# Fitting a minibinder to an Erwinia chaperone

The binder covers an exposed strand edge, and the sheet beside it, on a CesT family type III secretion system chaperone from Erwinia. Its first strand pairs with that edge, while its second helix lies across the sheet. All structures and changes in binding here come from computation, not measurement.

Target: MSASLFHRTVEPLLRHLKVDPTALAGGNSYHIEFPHYSVQLLNIHQASLLMLLSPGRIAEESDPSLPWTLLQLNMFDGERPVIHISALAEQKSLVLWTQERLTQIDAAGVIAQFDRLVARGEEVAQLCAPLPAKAKNPAQNARFSHSLRAELNRRGRRF

Starting binder, 73 residues: QIFIVLRFDEETGELVQSGRADSAEDLIEYLEALAEALEEEDDDDDDRRRRYRIFIKLLKQFIKITNKRRRRQ

The two are predicted to dock like this:
């Protein structure tokens, strides 16, 4: 009896992740752990899907221009849904989020929204990464997979 | 709200754990327990611990948003 609009909306994403949605009883939100990042899918007021990802933090020794670079990434680019970069100031940590109405998002849309959020998260994580003074594989850190499954197999570790 | 908790394996990329938290508060307790179980000197564990703490903060924000709506109604 998983008839909620929220569950039906995220069901295509769950199948894309190879998760059987019929085995998940009564869920109204999700917390998903991947090896290098976590994603939350939150049901806001029974009306909206909010996706959240925290890609990293701004260290004390970071280039002082990094916050300006991140704000520039927040610039409009004509893509939907809009992905926002926000910060938790006390933790010096970044939060990516995107929100769409449950009535406005279809199966391809929820998957694309997730994939774009993760891709933007990787970009931000690379910008926040410490200088590679002892970098082992900088080029490997810059490569991106073409799908979540391939990325999970490739991105199981951080360097 | 009831949270479905999913965890994917590093080596296979497959789902290896699924669970349920009956509220955002219960999920916070779960994430706190995960953060305490991680090893101090493993760089990957440090990153995971930091992530769990960030999501705890985000869940507290979510609770505030949800409780505010209920008071207005």
């Amino acid at each position: 009896m998983s008839a909620s609009l929220f569950h039906r909306t995220v069901e295509p994403l769950l199948r894309h992740l190879k998760v059987d949605p019929t085995a998940l009883a009564g869920g109204n939100s999700y917390h998903i752990e991947f090896p290098h990042y976590s994603v939350q899918l939150l049901n806001i007021h029974q009306a909206s899907l909010l996706m959240l990802l925290s890609p990293g933090r701004i260290a004390e020794e970071s280039d002082p221009s990094l916050p300006w670079t991140l704000l520039q990434l927040n610039m409009f680019d004509g893509e939907r849904p809009v992905i926002h970069i926000s910060a938790l100031a006390e933790q010096k940590s970044l939060v990516l989020w995107t929100q769409e109405r449950l009535t406005q998002i279809d199966a391809a849309g929820v998957i694309a929204q997730f994939d774009r959020l993760v891709a933007r998260g990787e970009e931000v994580a690379q910008l926040c990464a410490p200088l590679p003074a002892k970098a082992k594989n900088p080029a490997q850190n810059a490569r991106f997979s073409h799908s979540l499954r391939a990325e999970l197999n490739r991105r199981g570790r951080r360097f | 709200q009831i949270f479905i908790v999913l965890r994917f394996d590093e080596e296979t990329g497959e789902l290896v754990q699924s669970g349920r938290a009956d509220s955002a508060e219960d999920l916070i307790e779960y994430l706190e327990a995960l953060a305490e179980a991680l090893e101090e000197e493993d760089d990957d564990d440090d990153d995971r611990r930091r992530r769990y703490r960030i999501f705890i903060k985000l869940l507290k924000q979510f609770i505030k948003i949800t409780n505010k709506r209920r008071r207005r109604q």

Each round tests mutations on the reference, the best design so far.

## Round 1: K57P

Problem: Is any binding penalty predicted from K57P?

Solution: None, and no bonus either. Lys57, in the binder's second helix, rests against target Gln91, whereas proline only grazes Gln91 and Leu88. Proline usually strains a helix, but the lysine's contact seems dispensable. The reference stays.

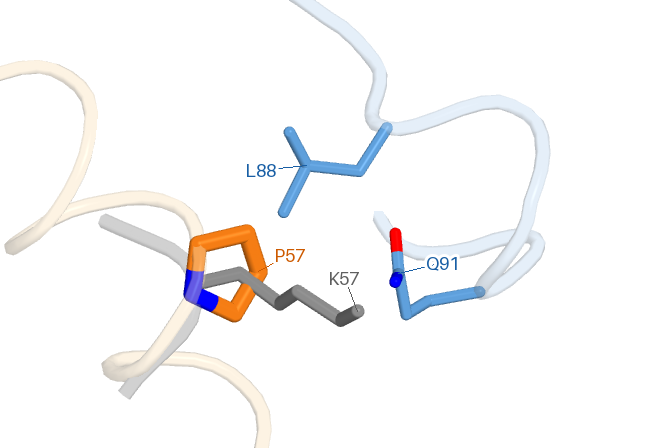
K57P near target Leu88 and Gln91, with the old side chain gray, the new one orange and target residues blue. Here and below, any dashes link polar atoms that lie close in one sampled model; the discussion ignores those that don't recur across predictions.

## Round 2: F3V

Problem: True or false: F3V makes the binder weaker.

Solution: True, it is predicted to weaken, so the mutation is dropped. Phe3, on the binder's first strand, packs against target Ser29 and Leu42. Valine touches Ser29 and Tyr30 but misses Leu42, and binder Gln1 loses its hydrogen bonds to target Ser29 and Asn43. The large ring may help seat this end of the strand.

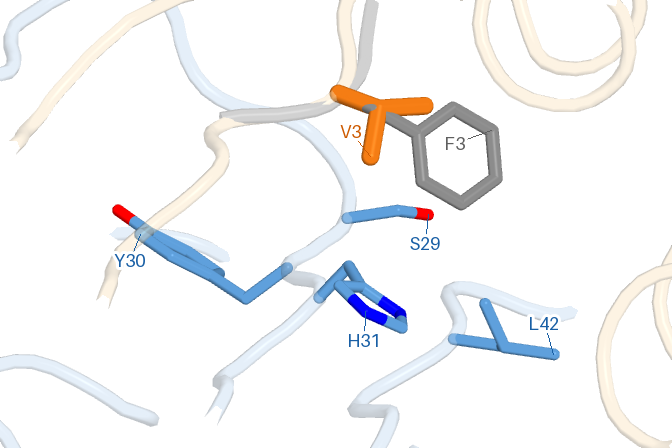
F3V beside target Ser29, Tyr30, His31 and Leu42.

## Round 3: T12Y, G13L, D47W

Problem: Would T12Y, G13L and D47W together hurt the binder's grip?

Solution: Yes, modelled binding falls sharply, and the set is discarded. None of the original residues, in a loop, the second strand and the second helix, steadily touches the target. The variant cannot be placed reliably. Added bulk or loss of a flexible glycine might disturb the fold, but no single mutation can be blamed.

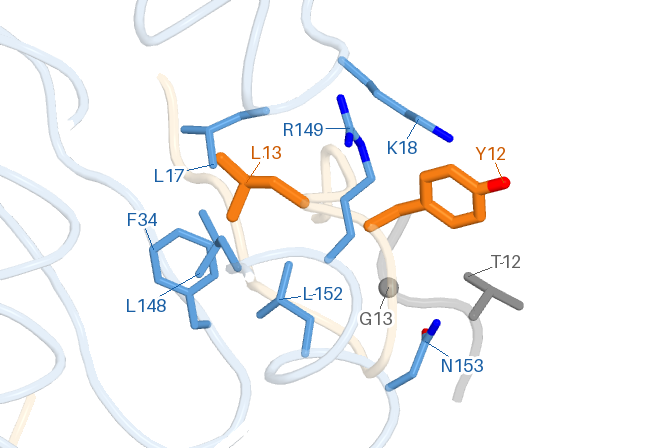
G13L and T12Y, laid onto the earlier pose, near target Leu17, Lys18 and Phe34.

## Round 4: R51N

Problem: Where does R51N stand relative to the reference?

Solution: Level in predicted binding, so the reference stays. From the binder's second helix, Arg51 hydrogen-bonds to target Ser38 and the backbone of Phe34 and His36. The shorter asparagine just brushes target Tyr37, Ser38 and Ser54. The contacts do not explain why losing that network costs so little.

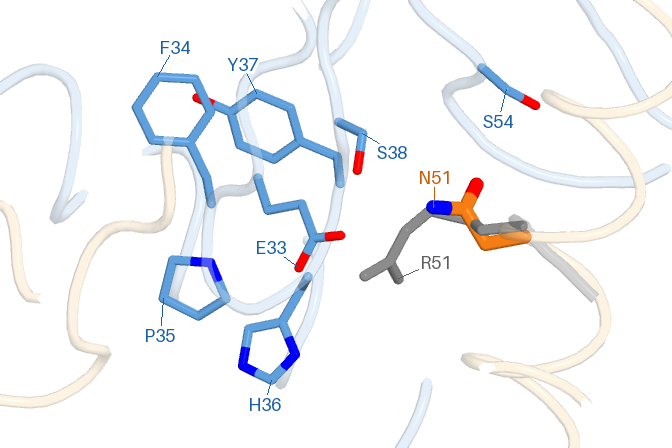
R51N beside target Phe34, His36, Tyr37 and Ser38.

## Round 5: D44N

Problem: Is the D44N variant a stronger or weaker binder than the reference?

Solution: Neither, it is computed to be about on par and is not kept. Position 44, in the binder's second helix, has no lasting target contact as aspartate or asparagine, so its charge probably matters little.

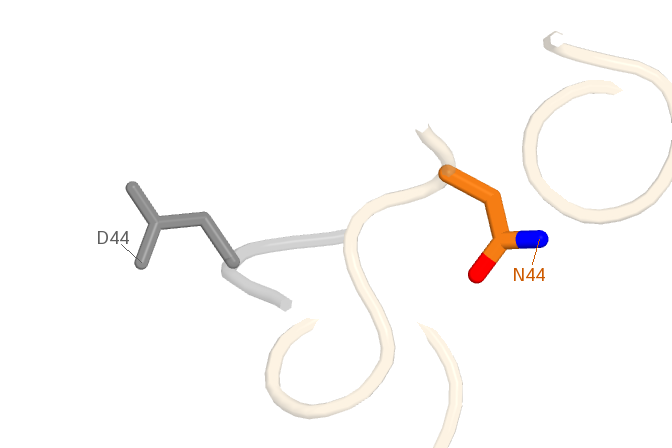
D44N, with the old binder laid onto the new pose and no target residue close enough to draw.

## Round 6: R50Q, R51A, I54Q

Problem: Does combining R50Q, R51A and I54Q carry a binding penalty?

Solution: Yes, a large predicted one, and the set is dropped. All three lie in the binder's second helix. Gln50 removes a like-charge pairing with target Arg57, but Ala51 loses the arginine's contacts. Ile54 packs against target Leu88, Gln91 and Ser93; glutamine keeps Leu88 and hydrogen-bonds to target Ser54 and the Leu94 backbone. The binder shifts, and its Phe55 leaves target Ser38 and Leu52. The new polar bonds may be poor compensation for the lost packing.

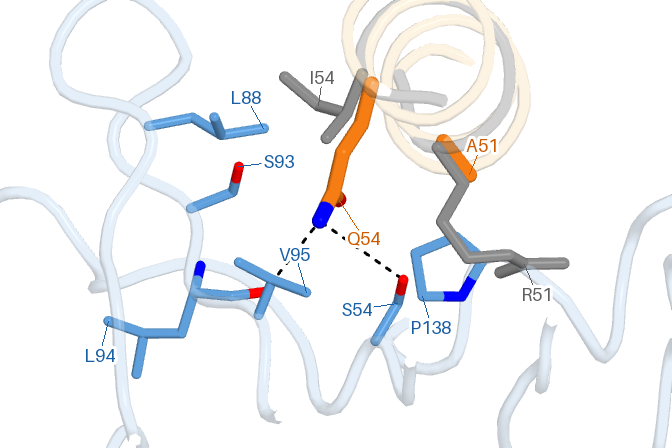
I54Q and R51A near target Ser54, Leu88, Ser93 and Leu94, with the old binder laid onto the new pose.

## Round 7: L6K, D44N, R69K

Problem: True or false: L6K, D44N and R69K together weaken binding.

Solution: True, predicted binding is far weaker, and the reference stays. Leu6, on the binder's first strand, nestles against target Val19, Leu24 and Ile32. Lysine keeps the backbone pairing but loses this packing, and binder Lys69 loses the arginine's contact with target His45. D44N is neutral alone, so a charge facing a hydrophobic patch is the likeliest cause, though it is not isolated.

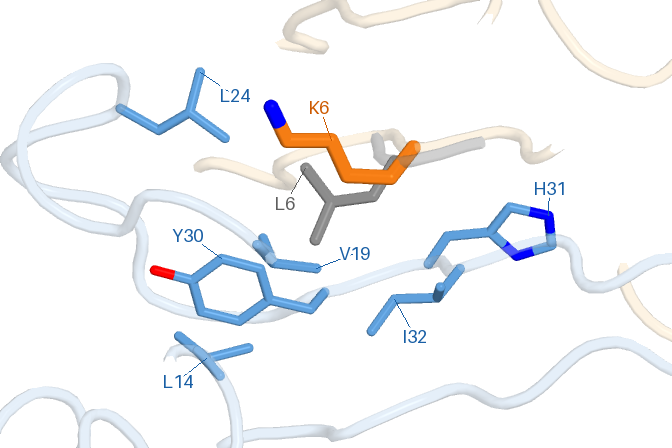
L6K among target Val19, Leu24, Tyr30 and Ile32.

## Round 8: Q1H, F3K, R69S

Problem: Would Q1H, F3K and R69S loosen the binder's hold?

Solution: Yes, severely in the prediction, so they are discarded. At the binder's tip, His1 still touches target Asn28 but lacks glutamine's hydrogen bonds. Binder Lys3 misses target Leu42, and binder Ile2 loses its backbone bond to target Ser29. Binder Ser69 still meets target His45, which suggests the trouble lies at the start of the strand.

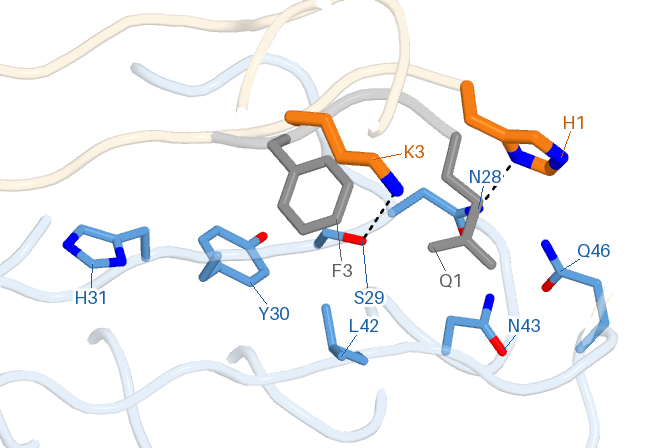
Q1H and F3K near target Asn28, Ser29, Leu42 and Asn43.

## Round 9: F3H, R48I, I65Y

Problem: How does a variant with F3H, R48I and I65Y compare with the reference?

Solution: It is predicted to fall far behind and is set aside. In the binder's second helix, Arg48 and Ile65 only skim target Pro35 and His45, respectively. Replacing binder Phe3 with a smaller, polar ring is a plausible cause, but no trustworthy pose emerges to check this.

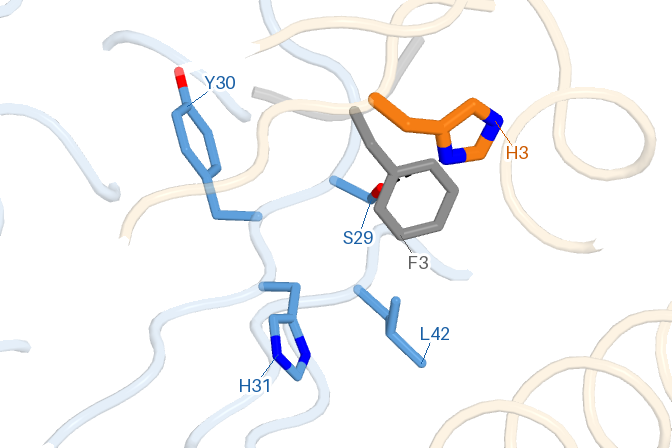
F3H beside target Ser29, Tyr30, His31 and Leu42.

## Round 10: F3L

Problem: Does F3L give a stronger or weaker binder?

Solution: A much weaker one by prediction, so Phe3 stays. Leucine keeps target Ser29 but loses Leu42, and binder Gln1 again loses its hydrogen bonds. Hydrophobicity alone appears insufficient here, and the flat ring's shape may matter. The contacts do not explain why leucine fares worse than valine.

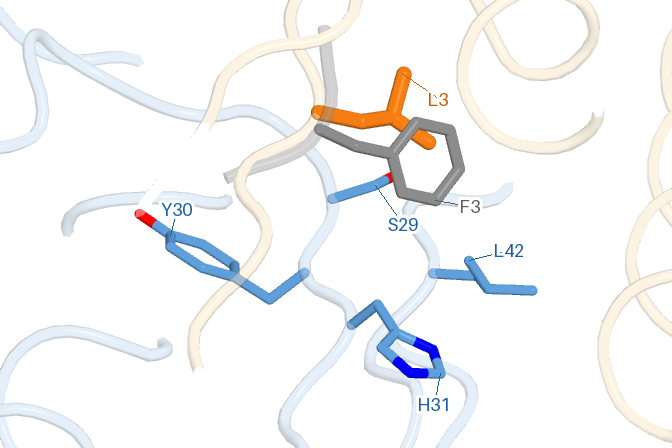
F3L beside target Ser29, Tyr30, His31 and Leu42.

## Round 11: T66E

Problem: Is there a binding penalty from T66E?

Solution: None; the prediction is a bonus, and T66E joins the reference. Thr66, late in the binder's second helix, has no steady partner on the target. The longer glutamate reaches the backbone of target His45 and accepts a hydrogen bond, probably anchoring this end of the helix.

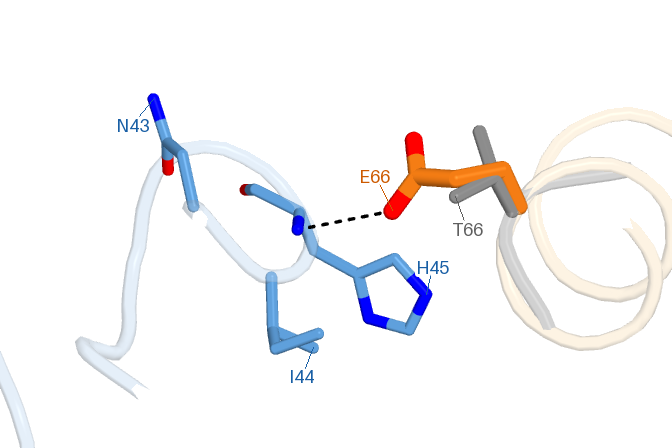
T66E near target Asn43, Ile44 and His45, with the old binder laid onto the new pose.

## Round 12: R51F

Problem: True or false: R51F weakens the binder.

Solution: True, computed binding drops, and Arg51 stays. In this reference it forms a salt bridge with target Glu33 and hydrogen bonds with Ser38 and the His36 backbone. Phenylalanine retains only the packing against target Tyr37. Since asparagine is tolerated in round 4, the problem may be a bulky nonpolar ring in a polar site, rather than the missing bonds alone.

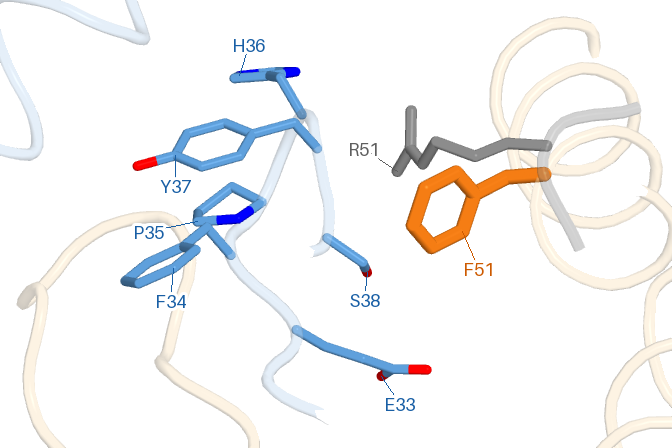
R51F beside target Glu33, His36, Tyr37 and Ser38.

## Round 13: L31I

Problem: Would L31I hurt the binder's grip?

Solution: Yes, a steep loss is predicted, and the mutation is dropped. Both side chains pack against target His31 from the binder's first helix. Elsewhere, binder Phe3 leaves target Leu42 while other contacts appear, which hardly explains so large a loss. Isoleucine branches close to the backbone and may fit the helix or binder core poorly.

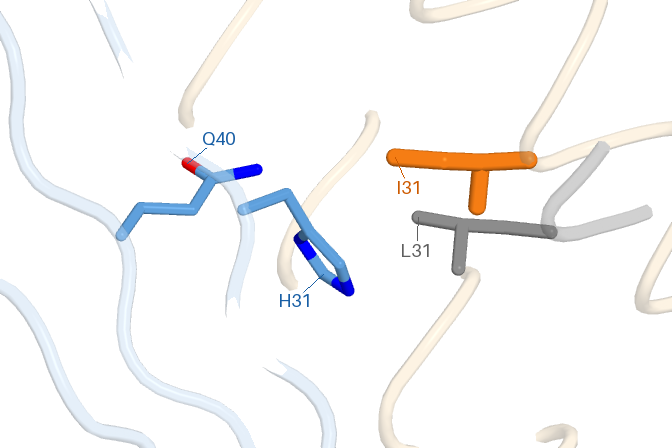
L31I near target His31 and Gln40.

## Round 14: L27E

Problem: Where does L27E stand against the reference?

Solution: Ahead in predicted binding, and it is carried forward. Leu27, in the binder's first helix, leans on target His31. Glutamate instead hydrogen-bonds to target Gln40, which plausibly suits this polar stretch of sheet. The pose also shifts: binder Phe8 trades target Val19 and Ile32 for Pro35, and binder Phe3 leaves target Leu42. That last contact therefore cannot be the ring's whole value.

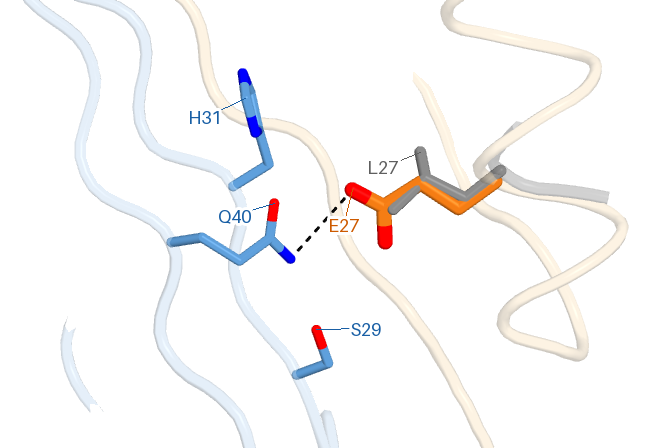
L27E near target Ser29, His31 and Gln40, with the old binder laid onto the new pose.

## Round 15: E14L, S18T, R69Y

Problem: Do E14L, S18T and R69Y make a stronger or weaker binder?

Solution: Stronger, by prediction, and all three enter the reference. On the binder's second strand, Leu14 packs against target Lys18, where glutamate has no steady contact, and neighbouring Leu15 gains backbone bonds to target Lys18 and Asp20. Binder position 18 stays out of contact, while binder Tyr69 replaces arginine against target His45. The added backbone pairing may explain the gain, but the mutations are not tested separately.

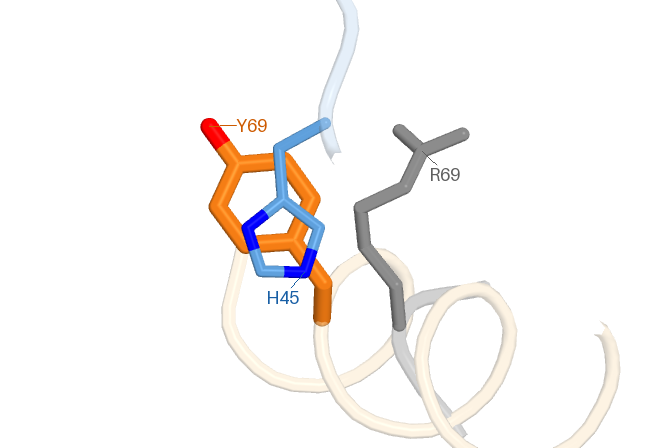
R69Y beside target His45.

## Round 16: V16F

Problem: Should we expect a binding penalty from V16F?

Solution: No, nor a predicted bonus, so the reference stays. Val16, on the binder's second strand, scarcely reaches target Asp20. Phenylalanine packs against it, but a nonpolar ring probably gains little from a charged partner.

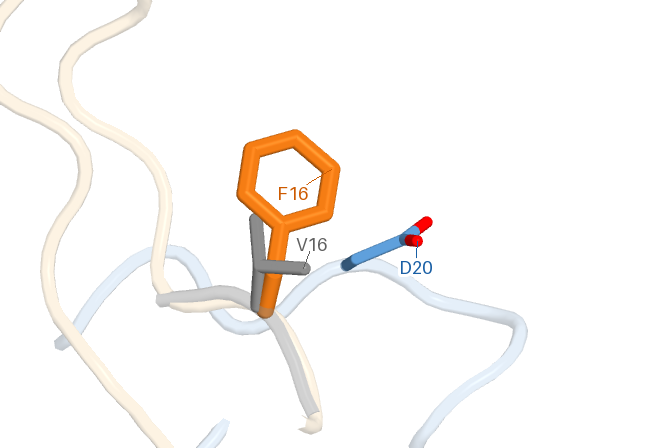
V16F beside target Asp20.

## Round 17: I4F

Problem: True or false: I4F makes the binder weaker.

Solution: False; modelled binding barely moves, and Ile4 stays. On the binder's first strand, both residues pair with the backbone of target Ser29 and His31 and pack against Tyr30. The ring adds target Leu24 and Gly27, but binder Leu6 leaves target Tyr30 and binder Leu15 loses its bond to target Lys18. Gains and losses may cancel.

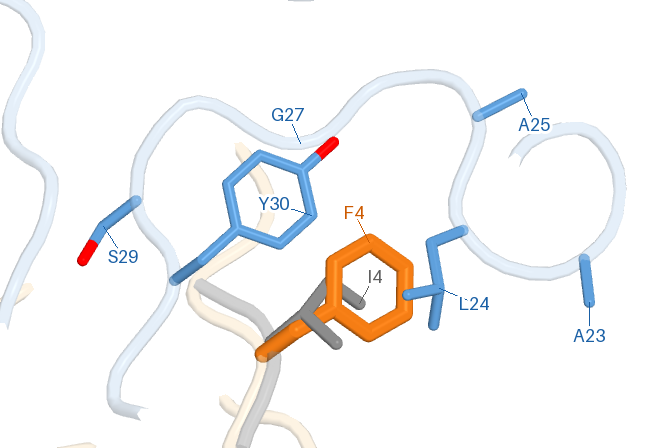
I4F near target Leu24, Gly27, Ser29 and Tyr30.

## Round 18: R7T, E27D, F55R

Problem: Would R7T, E27D and F55R together hurt the binder's hold?

Solution: Yes, predicted binding drops greatly, and the set is discarded. Binder Thr7 lacks arginine's salt bridge to target Glu33, and the shorter binder Asp27 no longer reaches target Gln40. Phe55, in the binder's second helix, covers target His31, Ser38, Gln40 and Leu52, whereas arginine keeps only His31. The pose shifts, and any of these losses could contribute.

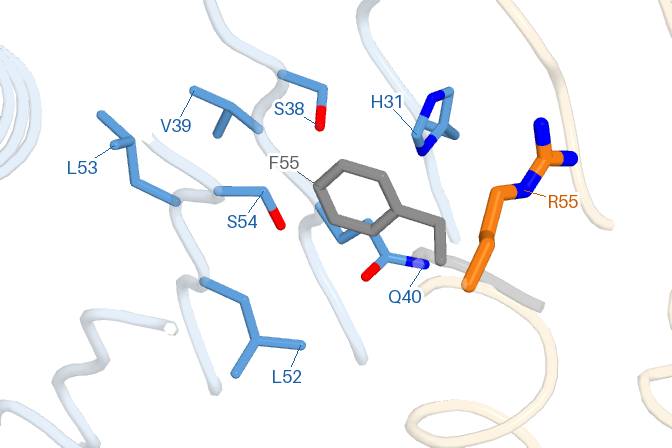
F55R near target His31, Ser38, Gln40 and Leu52.

## What this target wants

The best design comes from round 15 and carries E14L, S18T, L27E, T66E and R69Y. It is predicted to bind far better than the start, with a confidently modelled interface.

Final binder: QIFIVLRFDEETGLLVQTGRADSAEDEIEYLEALAEALEEEDDDDDDRRRRYRIFIKLLKQFIKIENKYRRRQ

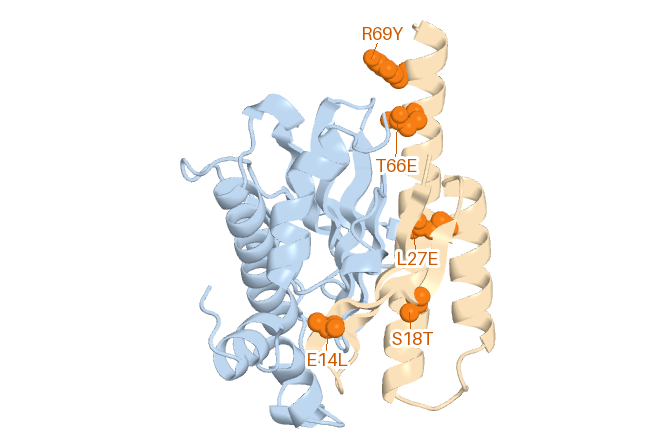
The final complex, with the target pale blue, the binder pale orange and side chains that differ from the start as orange spheres.

The predictions favor a first strand paired along target Asn28 to Glu33, with phenylalanine at binder position 3, isoleucine or phenylalanine at 4, and leucine at 6 facing target Val19 and Ile32. The second strand pairs with target Lys18 and Asp20 through binder Leu15.

Across the sheet, the favored design keeps binder Ile54, Phe55, Leu58 and Phe62 against a surface that includes target Leu42, Leu52, Leu88 and Val95. Glutamates at binder positions 27 and 66 reach target Gln40 and the His45 backbone, and each improves predicted binding alone. Binder position 51 appears to prefer a polar side chain, and position 31 leucine.

The predictions argue against replacing binder Phe3, or putting isoleucine at 31 or phenylalanine at 51. Polar or charged residues at binder positions 6, 54 and 55 also look risky, although that evidence comes only from combined mutations.